Engineer: The target is a HigA family addiction module antidote protein from Leptolyngbyaceae, possibly just one domain of it: MTETRFNHLPLCDRPMPAAEVIKDMYMEDMSGAQLATAIDVSASTVSRMLNGKSALTPELAIKICAHIGGSPAVLMRIETEYRLAIAQLETDTSKIKPRELVTA

The starting binder is a nanobody, numbered sequentially along its chain: QVQLVETGGGLVQAGGSLRLSCVASGGTSSIIYIGWFRQAPGKERDFVAGIVWSSGIAYYQDSVKGRFTISRDNAKNTVYLQMNSLKPEDTAVYYCKARVLRGRSYSDSESVWGRGTLVTVSS

The two are predicted to dock like this:
């Protein structure tokens, strides 16, 4: 997902995808290609996730954390908040009415 | 333009506690992440804990989880690292790092590092 959809927000309020957290966790001394090799996943799969072209999946999060440590659950929380922020900008709910509770 | 200053380091006995502070100034509206890293003598710099600025979600290296807590005070542009149950293995220079967006893409971000604060844990 591109950052342009959040241009209306101050930079510090923009949501952050899990990919940016992962980049910090494996530090500058490991490349995305090295990560892909270490977890036996194609380089293109890792590259697409790190560059925002695909979402972090639970399976990929588990494999990454098995190698670099950390919590797959926390990474998925970060990714979910990011994806929800995108979806909230793009989803029109104006024609959806709250369910009415029937009273006597 | 963003500048980071760490404080709170010092000498403490094993089992003790310290609280580190990272105060950000300049261009702080561009910060998307602040984290703590540490470098022990003869070792490479290693990740300790980080916090996503917008959501406040914290994440930790396995060796410190349950003992260290990262938190933020956005009004003061400050991130804290509460370090409990300290061990001699925690002895290091602790650095804070900010990721700063310069434009619309995360590829246009830069990392800004503080000067570090020394933590020494004696047995």
């Amino acid at each position: 997902m591109t950052e342009t959809r959040f241009n209306h927000l101050p930079l510090c309020d923009r949501p952050m995808p899990a990919a940016e957290v992962i980049k910090d966790m494996y530090m500058e001394d490991m490349s995305g290609a090295q990560l892909a090799t270490a977890i036996d996943v194609s380089a293109s799969t890792v590259s697409r996730m790190l560059n925002g072209k695909s979402a972090l999946t639970p399976e990929l999060a588990i494999k990454i954390c098995a190698h670099i440590g950390g919590s797959p659950a926390v990474l998925m929380r970060i990714e979910t908040e990011y994806r929800l922020a995108i979806a909230q900008l793009e989803t029109d709910t104006s024609k959806i009415k709250p369910r009415e509770l029937v009273t006597a | 333009q963003v500048q980071l200053v760490e404080t709170g380091g010092g000498l403490v006995q094993a089992g003790g506690s310290l609280r580190l502070s990272c105060v950000a100034s300049g261009g702080t509206s561009s910060i998307i992440y602040i984290g703590w890293f540490r470098q022990a003598p003869g070792k490479e710099r290693d990740f300790v804990a980080g916090i996503v600025w917008s959501s406040g979600i914290a994440y930790y290296q396995d060796s410190v989880k349950g003992r260290f807590t990262i938190s933020r005070d956005n009004a003061k542009n400050t991130v804290y690292l509460q370090m409990n149950s300290l061990k001699p293995e925690d002895t290091a220079v602790y650095y804070c790092k900010a990721r700063v967006l310069r434009g619309r893409s995360y590829s246009d971000s830069e990392s800004v590092w503080g000067r570090g604060t020394l933590v020494t844990v004696s047995s």

Where does it sit?

Analyst: On a largely helical surface. The target offers hydrophobic side chains at Met16, Val21, Met25, Val74 and Ile78, acids at Glu20, Asp24 and Glu28, and a stretch from Leu11 to Pro17 with accessible backbone. All the binder's CDRs and some framework residues take part. Every structure and binding effect here is computed rather than measured.

Engineer: What happens with Ala58 to Phe, Arg99 to Asn, Leu101 to Val and Gly103 to Trp in the binder?

Analyst: That design is far less likely to bind, by the model. It has no reliable pose, so its contacts are unknown. In the parent sequence, CDR3's Arg99 forms salt bridges with target Glu20 and Asp24, and Leu101 rests on target Leu11. Neutral Asn cannot make salt bridges, though any of the substitutions could be responsible.

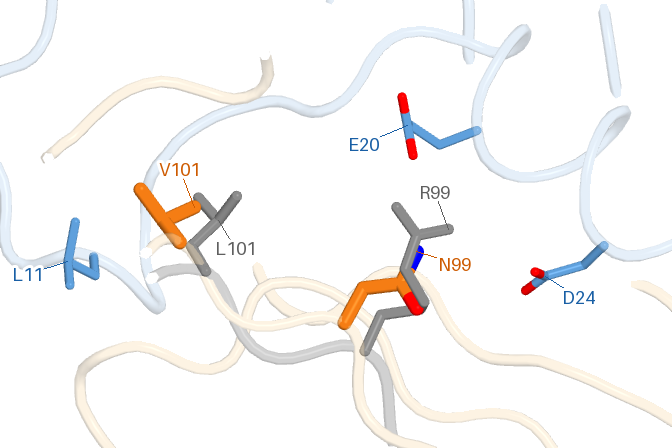
Arg99 to Asn and Leu101 to Val near target Leu11, Glu20 and Asp24, with old side chains gray, new ones orange and target residues blue. Throughout, dashed lines are the polar contacts of just the one model drawn; a bond that most other predictions lack is treated as absent in the text.

Engineer: And Tyr33 to Phe, in CDR1?

Analyst: It is predicted to be beneficial, and this design becomes the parent sequence. Either ring lies against target Met16 and Asp24, but Phe lacks the hydroxyl, which may be costly to bury beside a methionine. Elsewhere, binder Phe37 and Phe47 gain contact with target Met25 and Tyr26 respectively, and binder Tyr59 hydrogen-bonds to the target's Gly69 backbone.

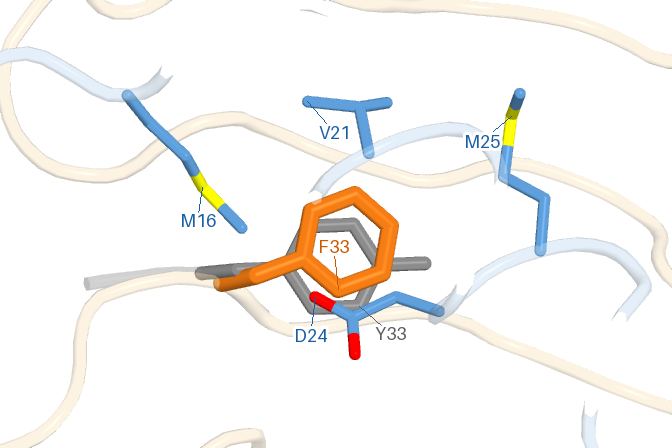
Tyr33 to Phe, with target Met16, Val21, Asp24 and Met25.

Engineer: What about Ile32 to Met, Phe33 to Thr, Ile57 to Tyr and Arg99 to His?

Analyst: The combination is predicted to be strongly deleterious. Thr33 gains a hydrogen bond to target Asp24, CDR2's Tyr57 gains one to target Glu81, and Met32 keeps the contact with target Met16. However, His99 lacks arginine's salt bridges, and binder Tyr59 loses its bonds to the target backbone. Those losses may outweigh the gains.

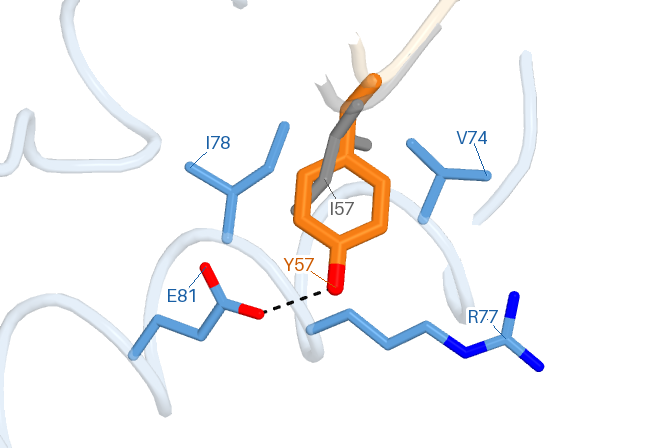
Ile57 to Tyr, with target Val74, Arg77, Ile78 and Glu81.

Engineer: Does Arg102 to Leu, in CDR3, matter?

Analyst: It is predicted to be neutral, so the parent sequence stays. Neither side chain has a lasting contact with the target, which probably explains why the charge is dispensable.

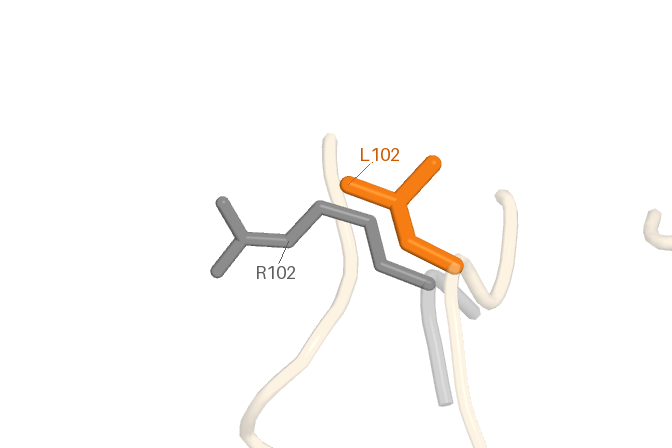
Arg102 to Leu, with no target residue close enough to draw.

Engineer: How about Ser111 to Ala, also in CDR3?

Analyst: The model makes this design less likely to bind. Serine's hydroxyl hydrogen-bonds to target Glu28, whereas alanine only grazes it. Losing that polar partner is the likely cost in this parent sequence.

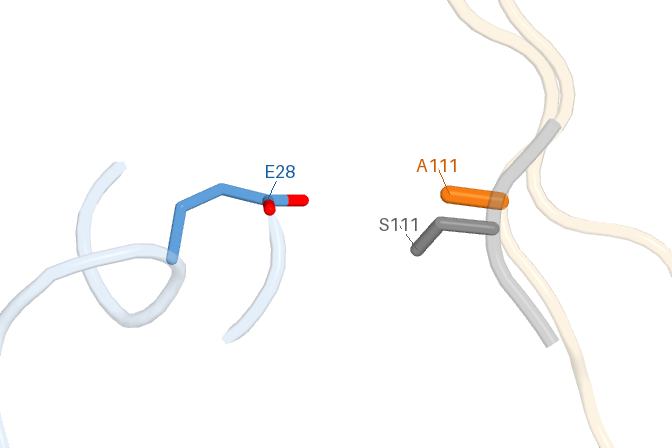
Ser111 to Ala, with target Glu28.

Engineer: Suppose we combine Ser54 to Trp, Tyr59 to Thr, Gly103 to Phe and Tyr106 to Gln.

Analyst: Binding becomes much less likely, by the model. In CDR2, Tyr59 covers target Met25, Val74 and Leu75 and bonds to the Gly69 and Ser71 backbone, while short Thr scarcely reaches the surface. Gln106 gives up tyrosine's contacts with target Pro15, Pro17 and Glu20. Trp54 lies along target Asp13 to Pro15 but loses serine's bond to the Arg14 backbone, and Phe103 finds no stable partner. The blame cannot be divided among them.

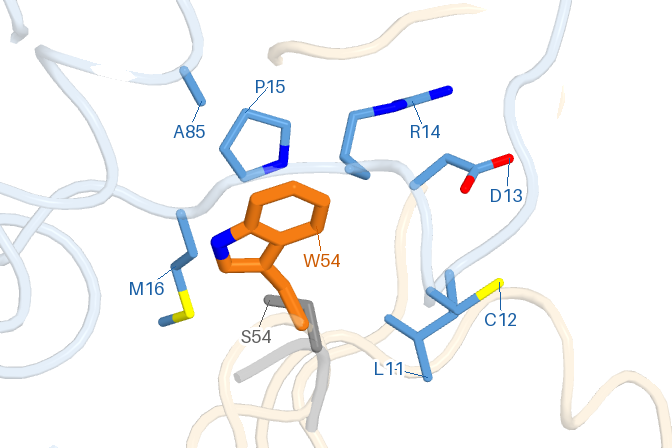
Ser54 to Trp, beside the target stretch from Leu11 to Met16.

Engineer: What of Ser29 to Leu, Trp53 to Leu, Tyr59 to Phe and Ser111 to Lys?

Analyst: Together they are predicted to be neutral, and none is kept. Leu29 retains the backbone bond to target Cys12 and adds packing there, while Leu53 largely withdraws from it. Phe59 still covers target Met25 and Val74 without tyrosine's hydrogen bonds, and Lys111 turns the bond to target Glu28 into a salt bridge. Gains and losses may cancel.

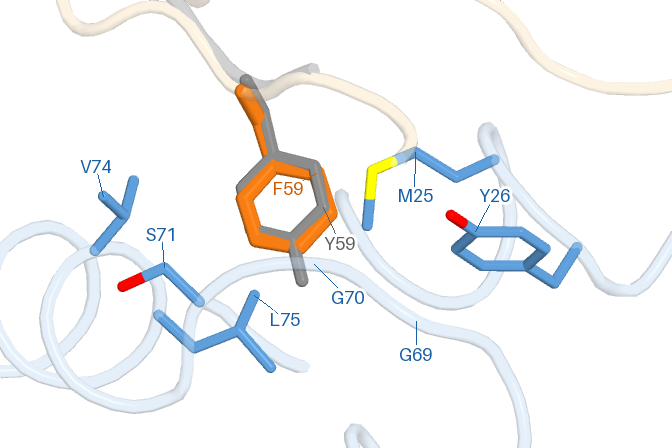
Tyr59 to Phe, with target Met25, Gly69, Ser71, Val74 and Leu75.

Engineer: And Ser30 to Gly, Arg102 to Leu, Arg104 to Ser and Ser105 to Thr?

Analyst: By the model, this design is more likely to bind, and it becomes the parent sequence. The contacts offer little explanation. Gly30 and Leu102 only brush target Leu11. Ser104 trades arginine's packing against target Asn7 for light touches nearby, and Thr105 loses serine's bond to the target's Met1 backbone. Even binder Ser111's bond to target Glu28 goes. Arg102 to Leu is neutral alone, and no substitution can be credited individually.

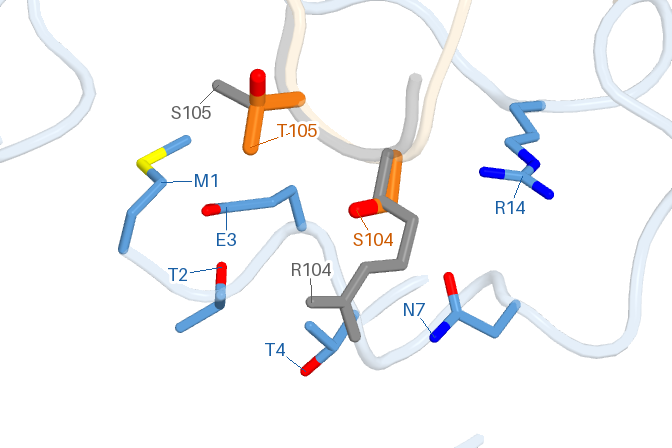
Arg104 to Ser and Ser105 to Thr, with target Met1 to Thr4, Asn7 and Arg14.

Engineer: What comes of Ser29 to Tyr, Phe33 to His, Arg99 to Phe and Tyr106 to Lys?

Analyst: A strongly deleterious effect is predicted. Tyr29 loses the backbone bond to target Cys12. His33 bonds to target Asp24 but leaves Val21, which Phe33 now touches in the parent sequence. Lys106 pairs with target Glu20 while abandoning Pro15 and Pro17, and Phe99 has no charge to offer Glu20 or Asp24. The new polar contacts apparently fail to compensate.

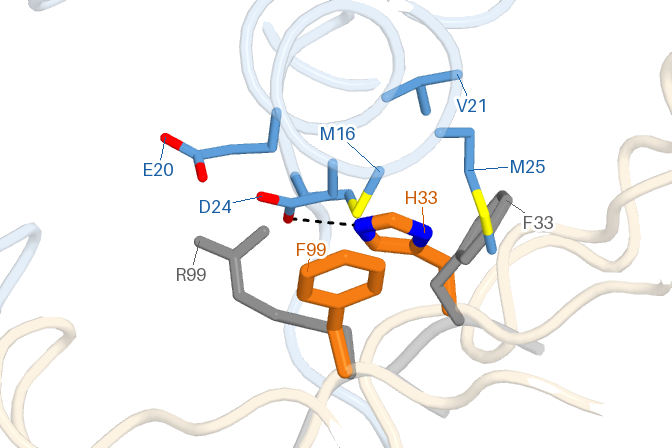
Phe33 to His and Arg99 to Phe, with target Met16, Glu20, Val21, Asp24 and Met25.

Engineer: How do Ile32 to Tyr, Phe33 to Pro, Ile57 to Leu and Thr105 to Ser fare?

Analyst: They leave the design far less likely to bind, by the model. The pose moves. Tyr32 meets target Leu11 instead of Met16, Pro33 loses all of phenylalanine's contacts, and Leu57 keeps target Arg77 and Ile78 but not Glu81. Ser105, like Thr, only skims target Glu3. Pulling CDR1 away from target Met16 is a plausible cause.

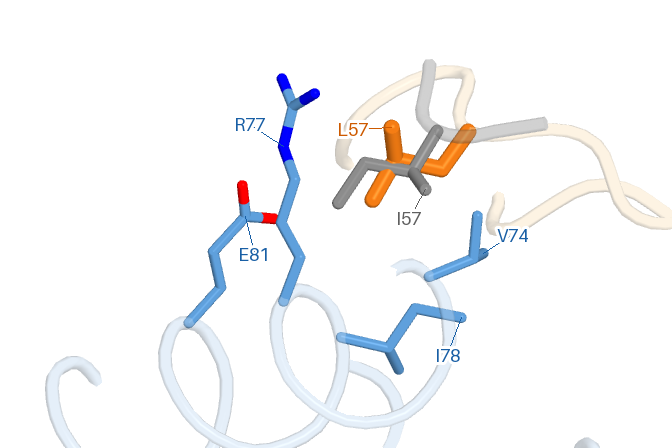
Ile57 to Leu, with target Val74, Arg77, Ile78 and Glu81.

Engineer: What does Gly30 to Asp do, in CDR1?

Analyst: On its own, it is predicted to be strongly deleterious. Glycine sits lightly beside target Leu11 and Cys12, whereas Asp presses against Leu11, and binder Phe33 loses target Val21. A carboxylate probably pays to shed water beside leucine, with no opposite charge to repay it.

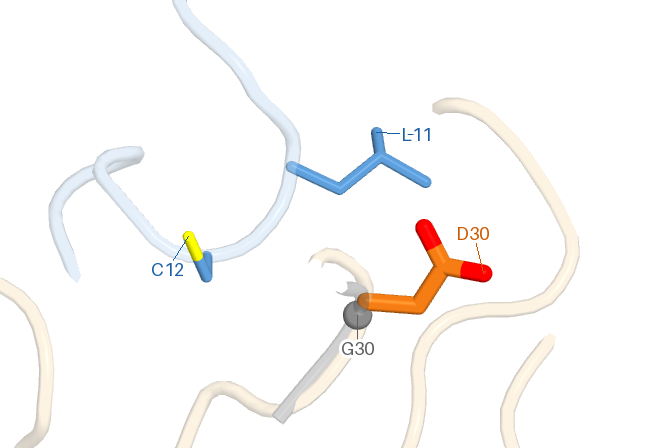
Gly30 to Asp, with target Leu11 and Cys12.

Engineer: And Tyr106 to Leu, in CDR3?

Analyst: The prediction is neutral, and Tyr stays. Leucine still lies against target Pro17 and Glu20, though it loses Met1 and the bond to the Pro15 backbone. That suggests nonpolar bulk matters more here than the hydroxyl.

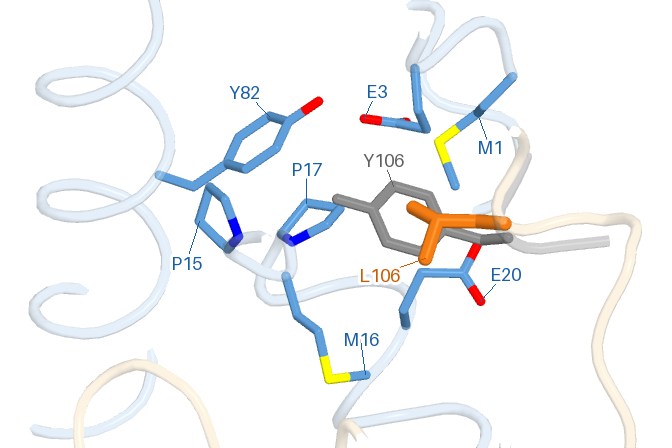
Tyr106 to Leu, with target Met1, Pro15, Pro17 and Glu20.

Engineer: What if we apply Phe33 to Tyr?

Analyst: The design is then less likely to bind, by the model. The ring keeps target Met16 and Asp24 but loses Val21. The same preference appears in both backgrounds, supporting the inference that a hydroxyl fits this patch poorly.

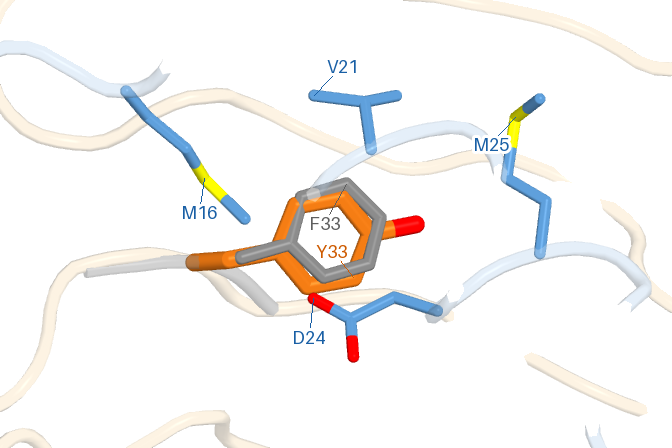
Phe33 to Tyr, with target Met16, Val21, Asp24 and Met25.

Engineer: How does Ser29 to Asp compare, in CDR1?

Analyst: It is predicted to make no real difference, and Ser stays. The bond to target Cys12 runs from backbone to backbone and survives. Unlike Asp30, this acid is not pressed against the target, which may be why it is tolerated.

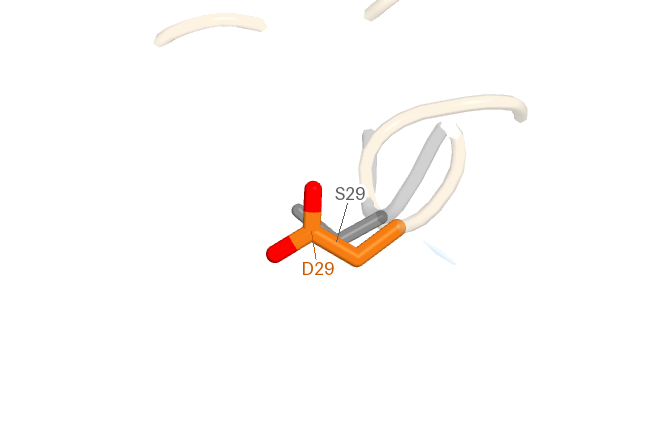
Ser29 to Asp, with no target residue close enough to draw.

Engineer: What about Phe33 to Asn, Ile57 to Asp, Tyr59 to Thr and Ser104 to Asn?

Analyst: This set is predicted to be highly deleterious. Asn33, Thr59 and Asn104 hydrogen-bond to target Asp24, Tyr26 and Arg14 respectively. Asp57 forms a salt bridge with target Arg77 but sits near the like-charged Glu81. Meanwhile, position 33 loses target Val21, and position 59 loses Met25, Val74, Leu75 and its backbone bonds. Polar contacts seem a poor exchange for that hydrophobic cover.

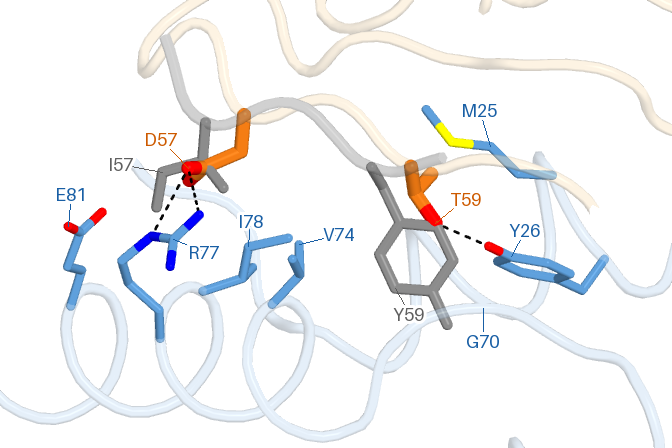
Tyr59 to Thr and Ile57 to Asp, with target Met25, Tyr26, Val74, Arg77, Ile78 and Glu81.

Engineer: And Lys97 to Arg, Gly103 to Trp, Tyr106 to Ser and Ser111 to Asn?

Analyst: The model finds that design much less likely to bind. In CDR3, Lys97 forms salt bridges with target Asp24 and Glu28, while Arg keeps only Asp24. Ser106 and Asn111 have no persistent contacts, and Trp103, despite its size, merely grazes target Leu11 and Arg14, as glycine does. The lost packing at 106 and the lost salt bridge may both contribute.

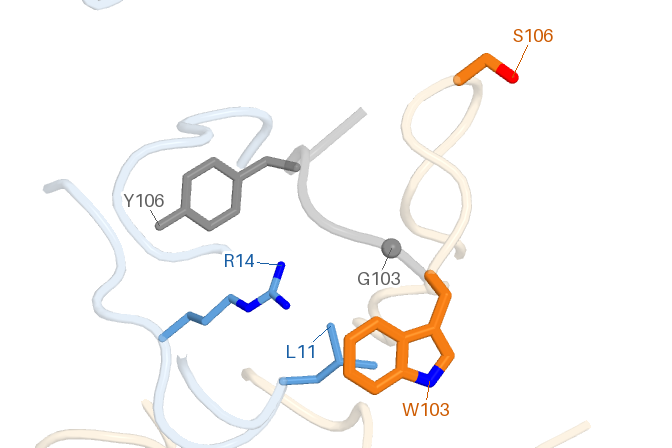
Tyr106 to Ser and Gly103 to Trp near target Leu11 and Arg14, with the old binder laid onto the new pose.

Engineer: Which design comes out best overall?

Analyst: The one carrying Ser30 to Gly, Tyr33 to Phe, Arg102 to Leu, Arg104 to Ser and Ser105 to Thr. By the model, it is far more likely to bind than the start, and its interface is confidently predicted. Its sequence is: QVQLVETGGGLVQAGGSLRLSCVASGGTSGIIFIGWFRQAPGKERDFVAGIVWSSGIAYYQDSVKGRFTISRDNAKNTVYLQMNSLKPEDTAVYYCKARVLLGSTYSDSESVWGRGTLVTVSS

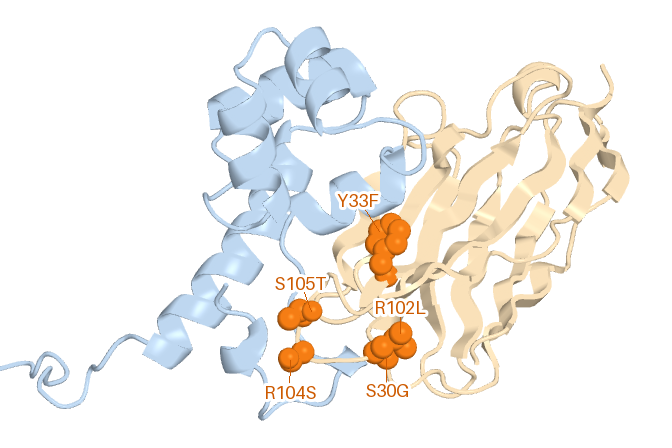
The whole final complex, with the target pale blue, the binder pale orange and side chains that differ from the start as orange spheres.

Engineer: So what does this target want from a binder?

Analyst: The predictions favor hydrophobic cover with well-placed positive charge. The clearest preference is Phe over Tyr at binder position 33, against target Met16 and Val21. They also favor an aromatic ring at 59 over target Met25 and Val74, Ile57 against target Ile78, and Lys97 and Arg99 facing the target's Glu20, Asp24 and Glu28, though that evidence comes from combined substitutions. Binder position 106 takes Tyr or Leu against target Pro17. Position 29 can vary while its backbone bond to target Cys12 holds, and 102 accepts Arg or Leu.

The predictions argue against Asp at binder position 30, where Gly fits beside target Leu11, and against removing a polar partner for target Glu28 with nothing in return. Above all, they disfavor designs that trade the binder's hydrophobic contacts for small polar side chains, even when new hydrogen bonds appear.